Nanobody edits against a cereblon family protein

The target was a cereblon family protein from Terasakiella pusilla.

Target sequence: MPFDAQIKRENETDQKNGNHSLFCKTCQCKITHPNQQISMRGDHEHTVFNRAGELFTIGCFKTASGCIETGRASSEFSWLPGYSWKIARCTNCGIQMGWHFAGDGPINSFYGLILNRLTDSR

Starting nanobody, numbered sequentially along the chain: DVQLVESGGGLVQPGGSLRLSCAASESIAGIIFLAWYRQGPGEQRELVAVISDKGLPKYADSVKGRFTISRDNAKNMVYLLMSNLRPEDTAVYYCNRLNYEPWGQGTQVTVSS

Here is the predicted structure of the unmutated complex.
């Protein structure tokens, strides 16, 4: 396996999901909600890197309504075999929030969001 | 601070091969991601190959099938075996851990007839 991420599903009993949304730390646009959290390869959080070799801690989310995908799909350096990615940006301020992953697995798409660019505080 | 020193660059004809070496001043066994980068004239430094502490490599699309990264934790060495070299591979090559600011001097690779 070229990159060491694991796939896991969140259980229906996740009582840590609050009613508060997660927002772009820069512009306070609503990005997603804790009830959208999922696990991939057994973990919600993963360390990934970009083409410049910068490291990020991402969390996996099924949807992120506050993001738009930009650029061409790529599988280069993908941490998850069988998935391609596009850069996901905040719809309001345009900063990169993470990546949108698409593939043919049981979870056919999800967002990997850079956790230190999200906030639950408004 | 681990220091990483690159060597093995040179002038080579298209289609040729080179093996780059990267010597670490301290143990690399605890470094999860070690990498080779390159920077061509007037270009941004780009990631070429990464190898995990479990020996699992990943490559940029432009070098896949031609380059092989490896690491030898016992000798504190990282290697890049480059084959079927092209003029586009001309660059200064750097070895580093991911997300780490201090860079070595690099080693120049020039592919020209």
């Amino acid at each position: 396996m070229p990159f060491d991420a694991q796939i896991k599903r969140e259980n229906e009993t996740d009582q840590k999901n609050g009613n508060h949304s997660l927002f772009c730390k820069t512009c306070q646009c609503k990005i997603t909600h804790p009830n959208q959290q999922i696990s991939m390869r057994g973990d919600h959080e993963h360390t990934v890197f970009n083409r410049a070799g910068e490291l990020f801690t991402i969390g996996c989310f099924k949807t992120a309504s506050g993001c738009i995908e930009t650029g061409r799909a790529s599988s280069e350096f993908s941490w998850l075999p069988g998935y391609s990615w596009k850069i996901a940006r905040c719809t309001n301020c345009g900063i990169q929030m993470g990546w949108h992953f698409a593939g043919d697995g049981p979870i056919n798409s999800f967002y990997g969001l850079i956790l230190n660019r999200l906030t639950d505080s408004r | 601070d681990v220091q990483l020193v690159e060597s093995g660059g040179g002038l080579v004809q298209p289609g040729g091969s080179l093996r780059l070496s990267c010597a670490a001043s301290e143990s690399i066994a605890g470094i999860i991601f070690l990498a080779w980068y390159r920077q061509g004239p007037g270009e941004q430094r780009e990631l070429v190959a990464v190898i995990s502490d479990k020996g699992l490599p990943k490559y940029a699309d432009s070098v896949k099938g031609r380059f092989t990264i490896s690491r030898d934790n016992a000798k504190n060495m990282v290697y890049l075996l480059m084959s079927n070299l092209r003029p586009e591979d001309t660059a200064v090559y750097y070895c580093n851990r991911l997300n780490y600011e201090p860079w070595g001097q690099g080693t120049q690779v020039t592919v020209s007839s």

Every complex described here was modeled, so the structures and binding outcomes are predictions rather than measurements.

The first variant changed the binder's Leu56 to Asp and Pro57 to Lys in CDR2, and Leu98 to Ile in CDR3. Together, these edits were predicted to weaken binding sharply. Leu98 had rested against the target's Phe49 and Leu55, while the other two had no steady contact. The variant found no reliable pose, and no single edit could be blamed. The starting design remained the template, the best so far.

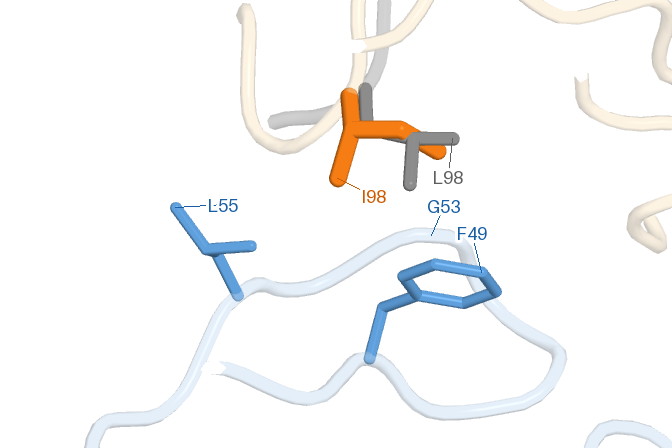
Leu98 to Ile near target Phe49, Gly53 and Leu55, with the old side chain gray, the new one orange and target residues blue. Dashes in these pictures mark polar contacts in a single prediction; the description keeps to bonds found in a majority of the models.

Changing Asn99 to Leu, in CDR3, was predicted to diminish binding greatly. The asparagine had made a backbone-to-backbone hydrogen bond with target Gly53 and leaned on Leu55. A nonpolar replacement might seem a good partner for that leucine, yet the complex could no longer be modeled with confidence.

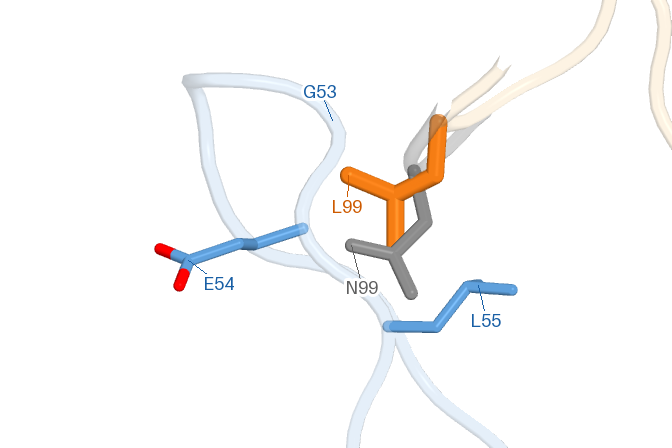
Asn99 to Leu beside target Gly53, Glu54 and Leu55.

With Asn99 to Arg, the prediction was also for much weaker binding. No dependable pose emerged, perhaps because arginine was too long for a spot where the two backbones met.

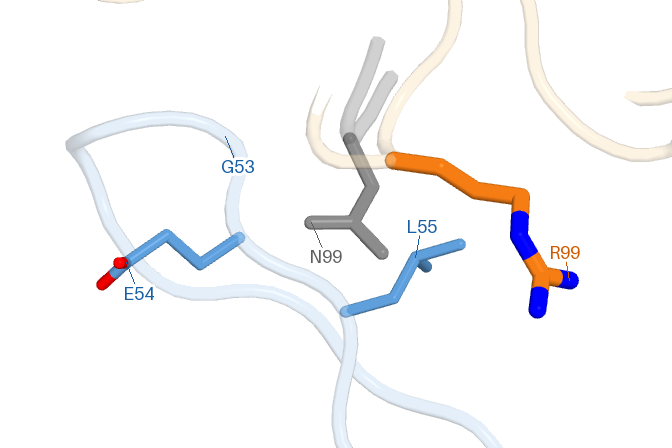
Asn99 to Arg beside target Gly53, Glu54 and Leu55.

Asn99 to Phe was predicted to weaken binding severely. The placement was again uncertain, and a rigid ring may have crowded the approach to target Gly53.

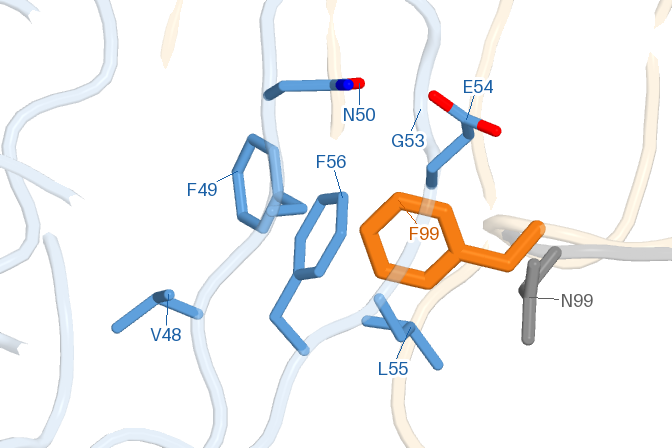
Asn99 to Phe, laid onto the template's pose, near target Phe49, Gly53 and Leu55.

For Asn99 to Trp, predicted binding likewise fell steeply, leaving no credible pose. Aliphatic, charged and aromatic replacements had all fared alike, which suggested little room for bulk. None was kept.

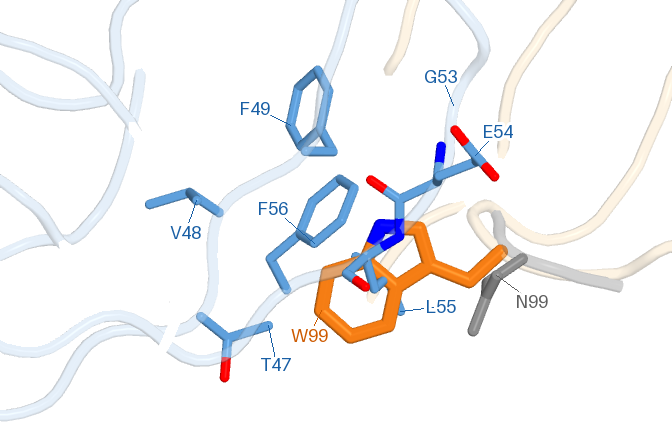
Asn99 to Trp, laid onto the template's pose, near target Phe49, Gly53 and Leu55.

In CDR2, Lys58 to Phe was predicted to leave binding essentially unchanged. The lysine had touched target Phe77, and the ring reached Phe49 and Trp79 as well. Why this wider aromatic contact brought no gain was unclear, and the template kept its lysine.

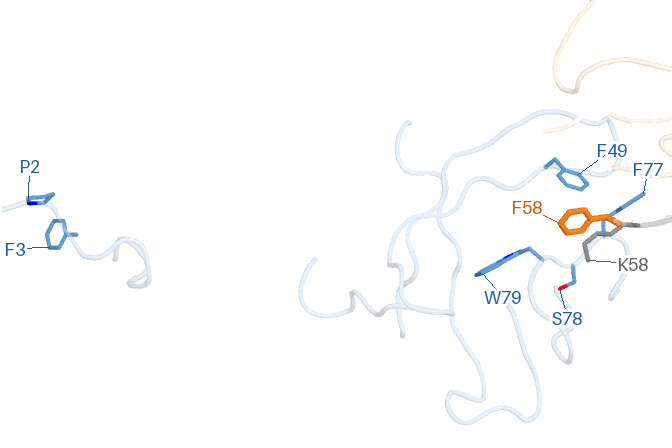
Lys58 to Phe among target Phe49, Phe77 and Trp79.

Next door, Tyr59 to Gly was predicted to diminish binding and was dropped. The tyrosine had only grazed target Glu76 and Phe77, and glycine still brushed Phe77. So small a difference hardly explained the loss, though glycine may have loosened this stretch of the binder.

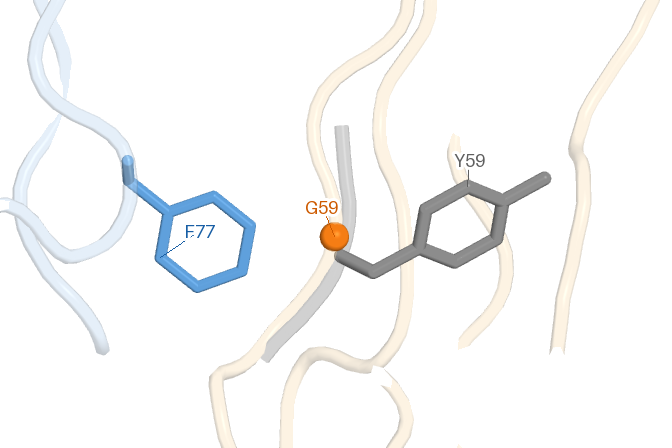
Tyr59 to Gly near target Phe77.

Back in CDR3, Asn99 to Ser was predicted to strengthen binding. Serine retained the backbone bond to target Gly53 and the contact with Leu55, and added a hydrogen bond to the Leu55 backbone. The binder's Leu98 also settled against Gly53. A small polar side chain apparently suited this close approach, where larger ones had not. This variant became the template.

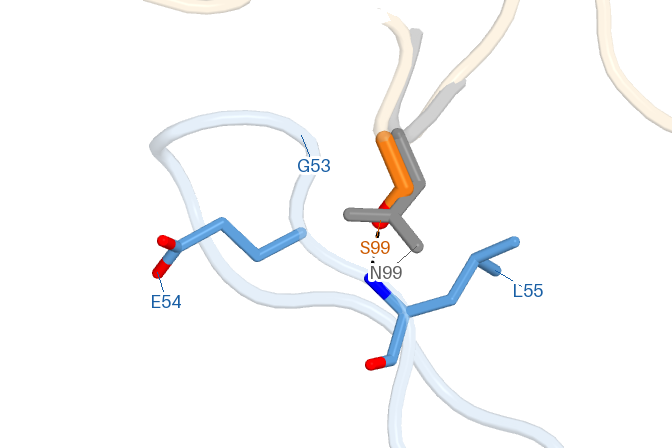
Asn99 to Ser beside target Gly53, Glu54 and Leu55.

The following variant combined the binder's Gly55 to Ile, Lys58 to Phe and Ser99 to Arg, and was predicted to weaken binding drastically. Gly55, in CDR2, had made no lasting contact, and the new complex had no trustworthy pose. Judging from the earlier single edits, arginine in place of the hydrogen-bonding serine was the likeliest cause, although the isoleucine was never tested alone. All three were discarded.

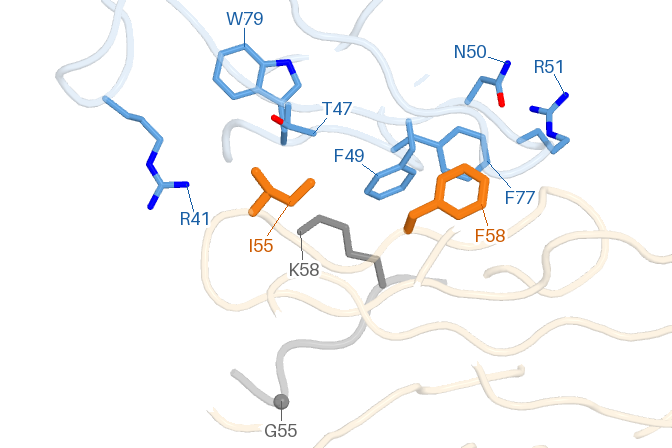
Gly55 to Ile and Lys58 to Phe, with target Arg41, Phe49, Phe77 and Trp79 among the residues drawn.

A large drop in predicted binding followed Val50 to Asn in CDR2, so valine stayed. It had nestled against target Phe49 and Phe77, whereas the variant could not be placed reliably. An amide there would probably give up water without finding hydrogen-bond partners on the rings.

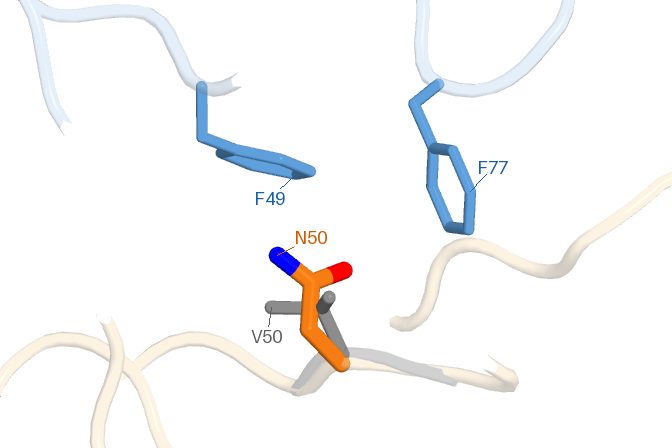
Val50 to Asn, laid onto the template's pose, near target Phe49 and Phe77.

Phe33 to Tyr, in CDR1, made no appreciable difference to predicted binding. Either ring lay against target Leu55, and the added hydroxyl picked up no new partner. The template kept phenylalanine.

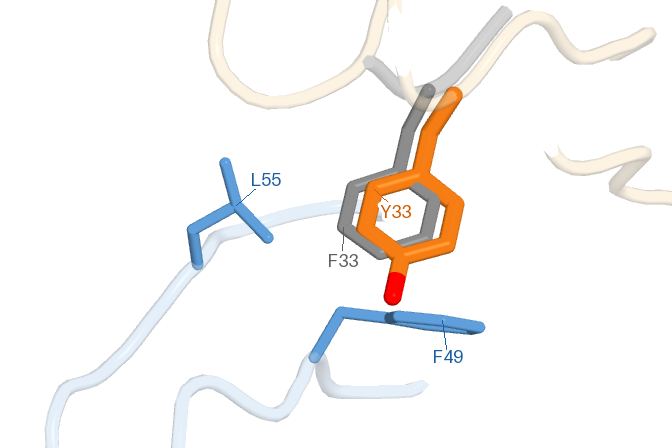
Phe33 to Tyr near target Phe49 and Leu55.

The CDR3 edit Leu98 to Phe was predicted to weaken binding and was not adopted. The ring met the same target residues as leucine, Phe49, Gly53 and Leu55. However, the binder's Leu47 lost touch with Gly53, and Ser99 no longer leaned on Leu55. The extra bulk seemed to push neighboring contacts apart.

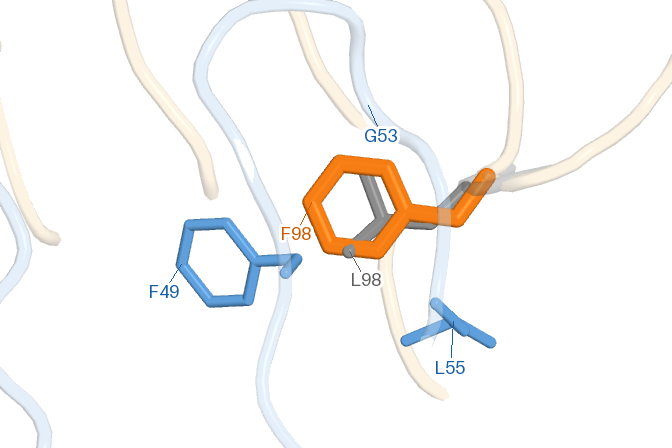
Leu98 to Phe against target Phe49, Gly53 and Leu55.

Lys58 to Met was predicted to boost binding. Where lysine had met only target Phe77, methionine also reached Phe49, Ser78 and Trp79. Around it, the binder's Leu56 contacted Trp79, Tyr59 formed a backbone-to-backbone bond with Phe77, and Lys64 hydrogen-bonded to the Ser75 backbone. In exchange, framework Leu47 gave up its backbone bond to target Arg51 and its contact with Gly53. Since phenylalanine had brought no gain here, a nonpolar surface alone seemed insufficient, and methionine's flexibility may have let it fit among the rings. The edit entered the template.

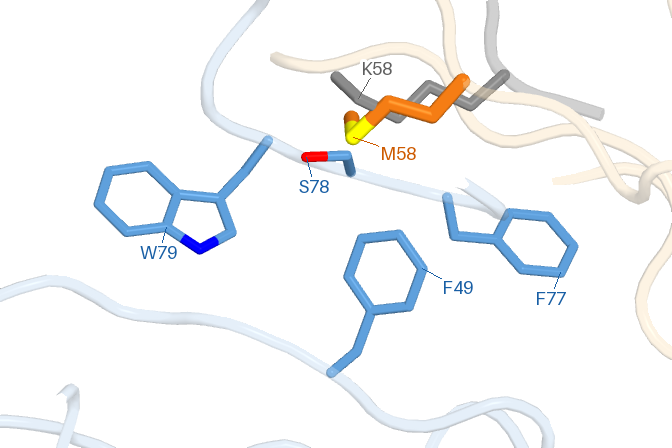
Lys58 to Met among target Phe49, Phe77, Ser78 and Trp79.

Another variant joined Ile32 to Lys and Phe33 to Leu in CDR1 with Leu56 to Phe in CDR2, and was predicted to strengthen binding. Lys32 reached target Thr47, whereas isoleucine had had no steady partner. Leu33 preserved the contacts that phenylalanine by then made with Thr47, Phe49 and Leu55. Position 56 traded target Trp79 for Arg41, a residue whose flat, charged end can pair well with a ring.

The binder's unedited Lys54 also gained a salt bridge to target Asp43 and a hydrogen bond to the Glu45 backbone. Meanwhile Leu47 left target Arg51, Met58 left Phe49, and Ser99 lost its bond to the Leu55 backbone. The credit could not be divided among the edits, and all three passed into the template.

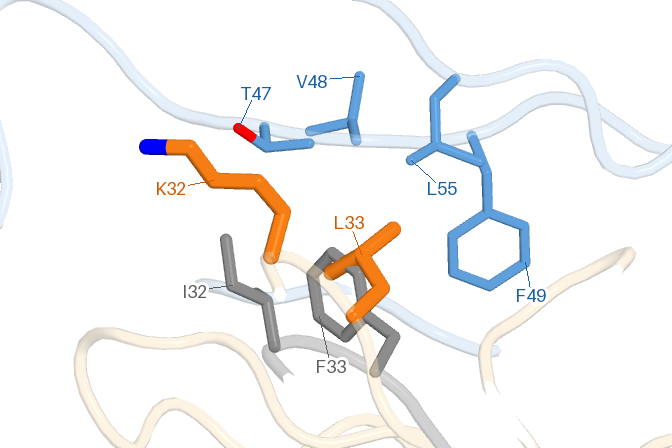
Ile32 to Lys and Phe33 to Leu near target Thr47, Val48, Phe49 and Leu55.

Leu33 to Val was predicted to diminish binding markedly and was set aside. Valine held on to target Leu55 but lost Thr47 and Phe49. The binder's Lys32 also slipped from Thr47, and Lys54 stopped resting on Asp43. New contacts from Leu98 to Gly53 and from Ser99 to the Ala52 backbone did not compensate. Leucine, phenylalanine and tyrosine had all been tolerated, so valine was probably too short.

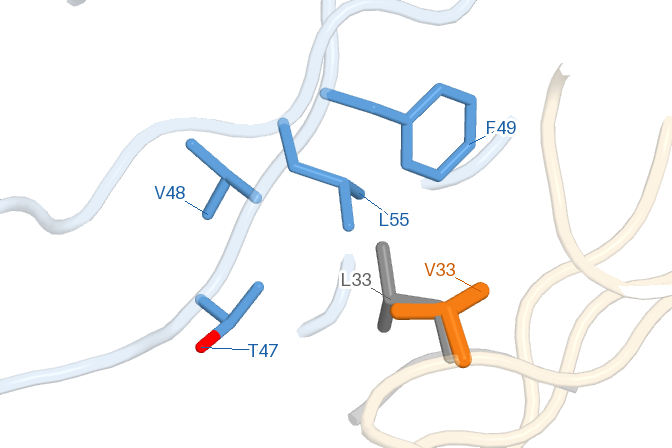
Leu33 to Val near target Thr47, Val48, Phe49 and Leu55.

With Phe56 to Ala, predicted binding was far weaker, and the template stood. The contact with target Arg41 vanished and the pose shifted. Framework Tyr37 met target Gly53 and Leu47 returned to Arg51, but Lys32 and Leu33 came away from Thr47, and Leu33 from Leu55 too. The ring had apparently helped hold the whole binder in this orientation.

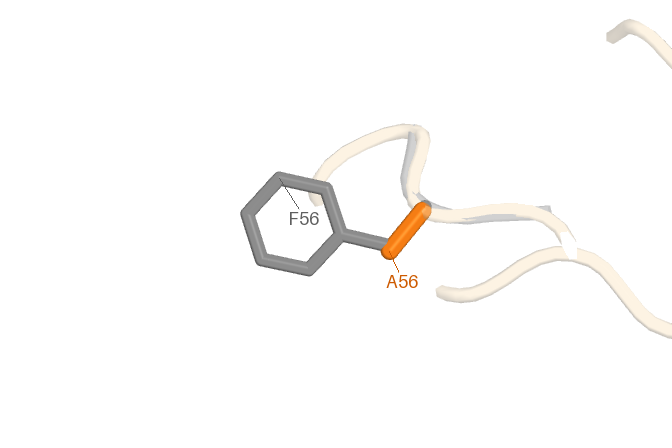
Phe56 to Ala, with the template laid onto the variant's pose and no target residue near enough to draw.

The best design overall carried Ile32 to Lys, Phe33 to Leu, Leu56 to Phe, Lys58 to Met and Asn99 to Ser. It was predicted to bind far more strongly than the starting nanobody, with a confidently modeled interface.

Final sequence: DVQLVESGGGLVQPGGSLRLSCAASESIAGIKLLAWYRQGPGEQRELVAVISDKGFPMYADSVKGRFTISRDNAKNMVYLLMSNLRPEDTAVYYCNRLSYEPWGQGTQVTVSS

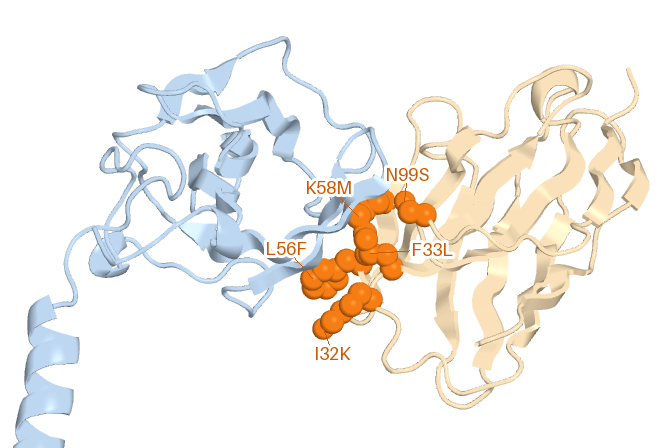
The whole final complex, with the target pale blue, the binder pale orange and side chains differing from the start as orange spheres.

The predictions favored well-fitted nonpolar side chains over the target's Phe49, Leu55 and Phe77: the binder's Leu33, Leu47, Val50 and Leu98, with a flexible Met58 extending to Trp79. They also favored a large side chain such as Phe56 against target Arg41, and a small polar Ser99 beside Gly53. Around this core, the best model placed the binder's Lys32 on Thr47, Lys54 with Asp43, and Tyr59, Asp61 and Lys64 along the target's Ser75 to Phe77 loop, though these contacts were not tested in isolation. On the binder, the predictions argued against bulk at 99, a ring at 98, an amide at 50, glycine at 59, and side chains too short to reach the target at 33 or 56.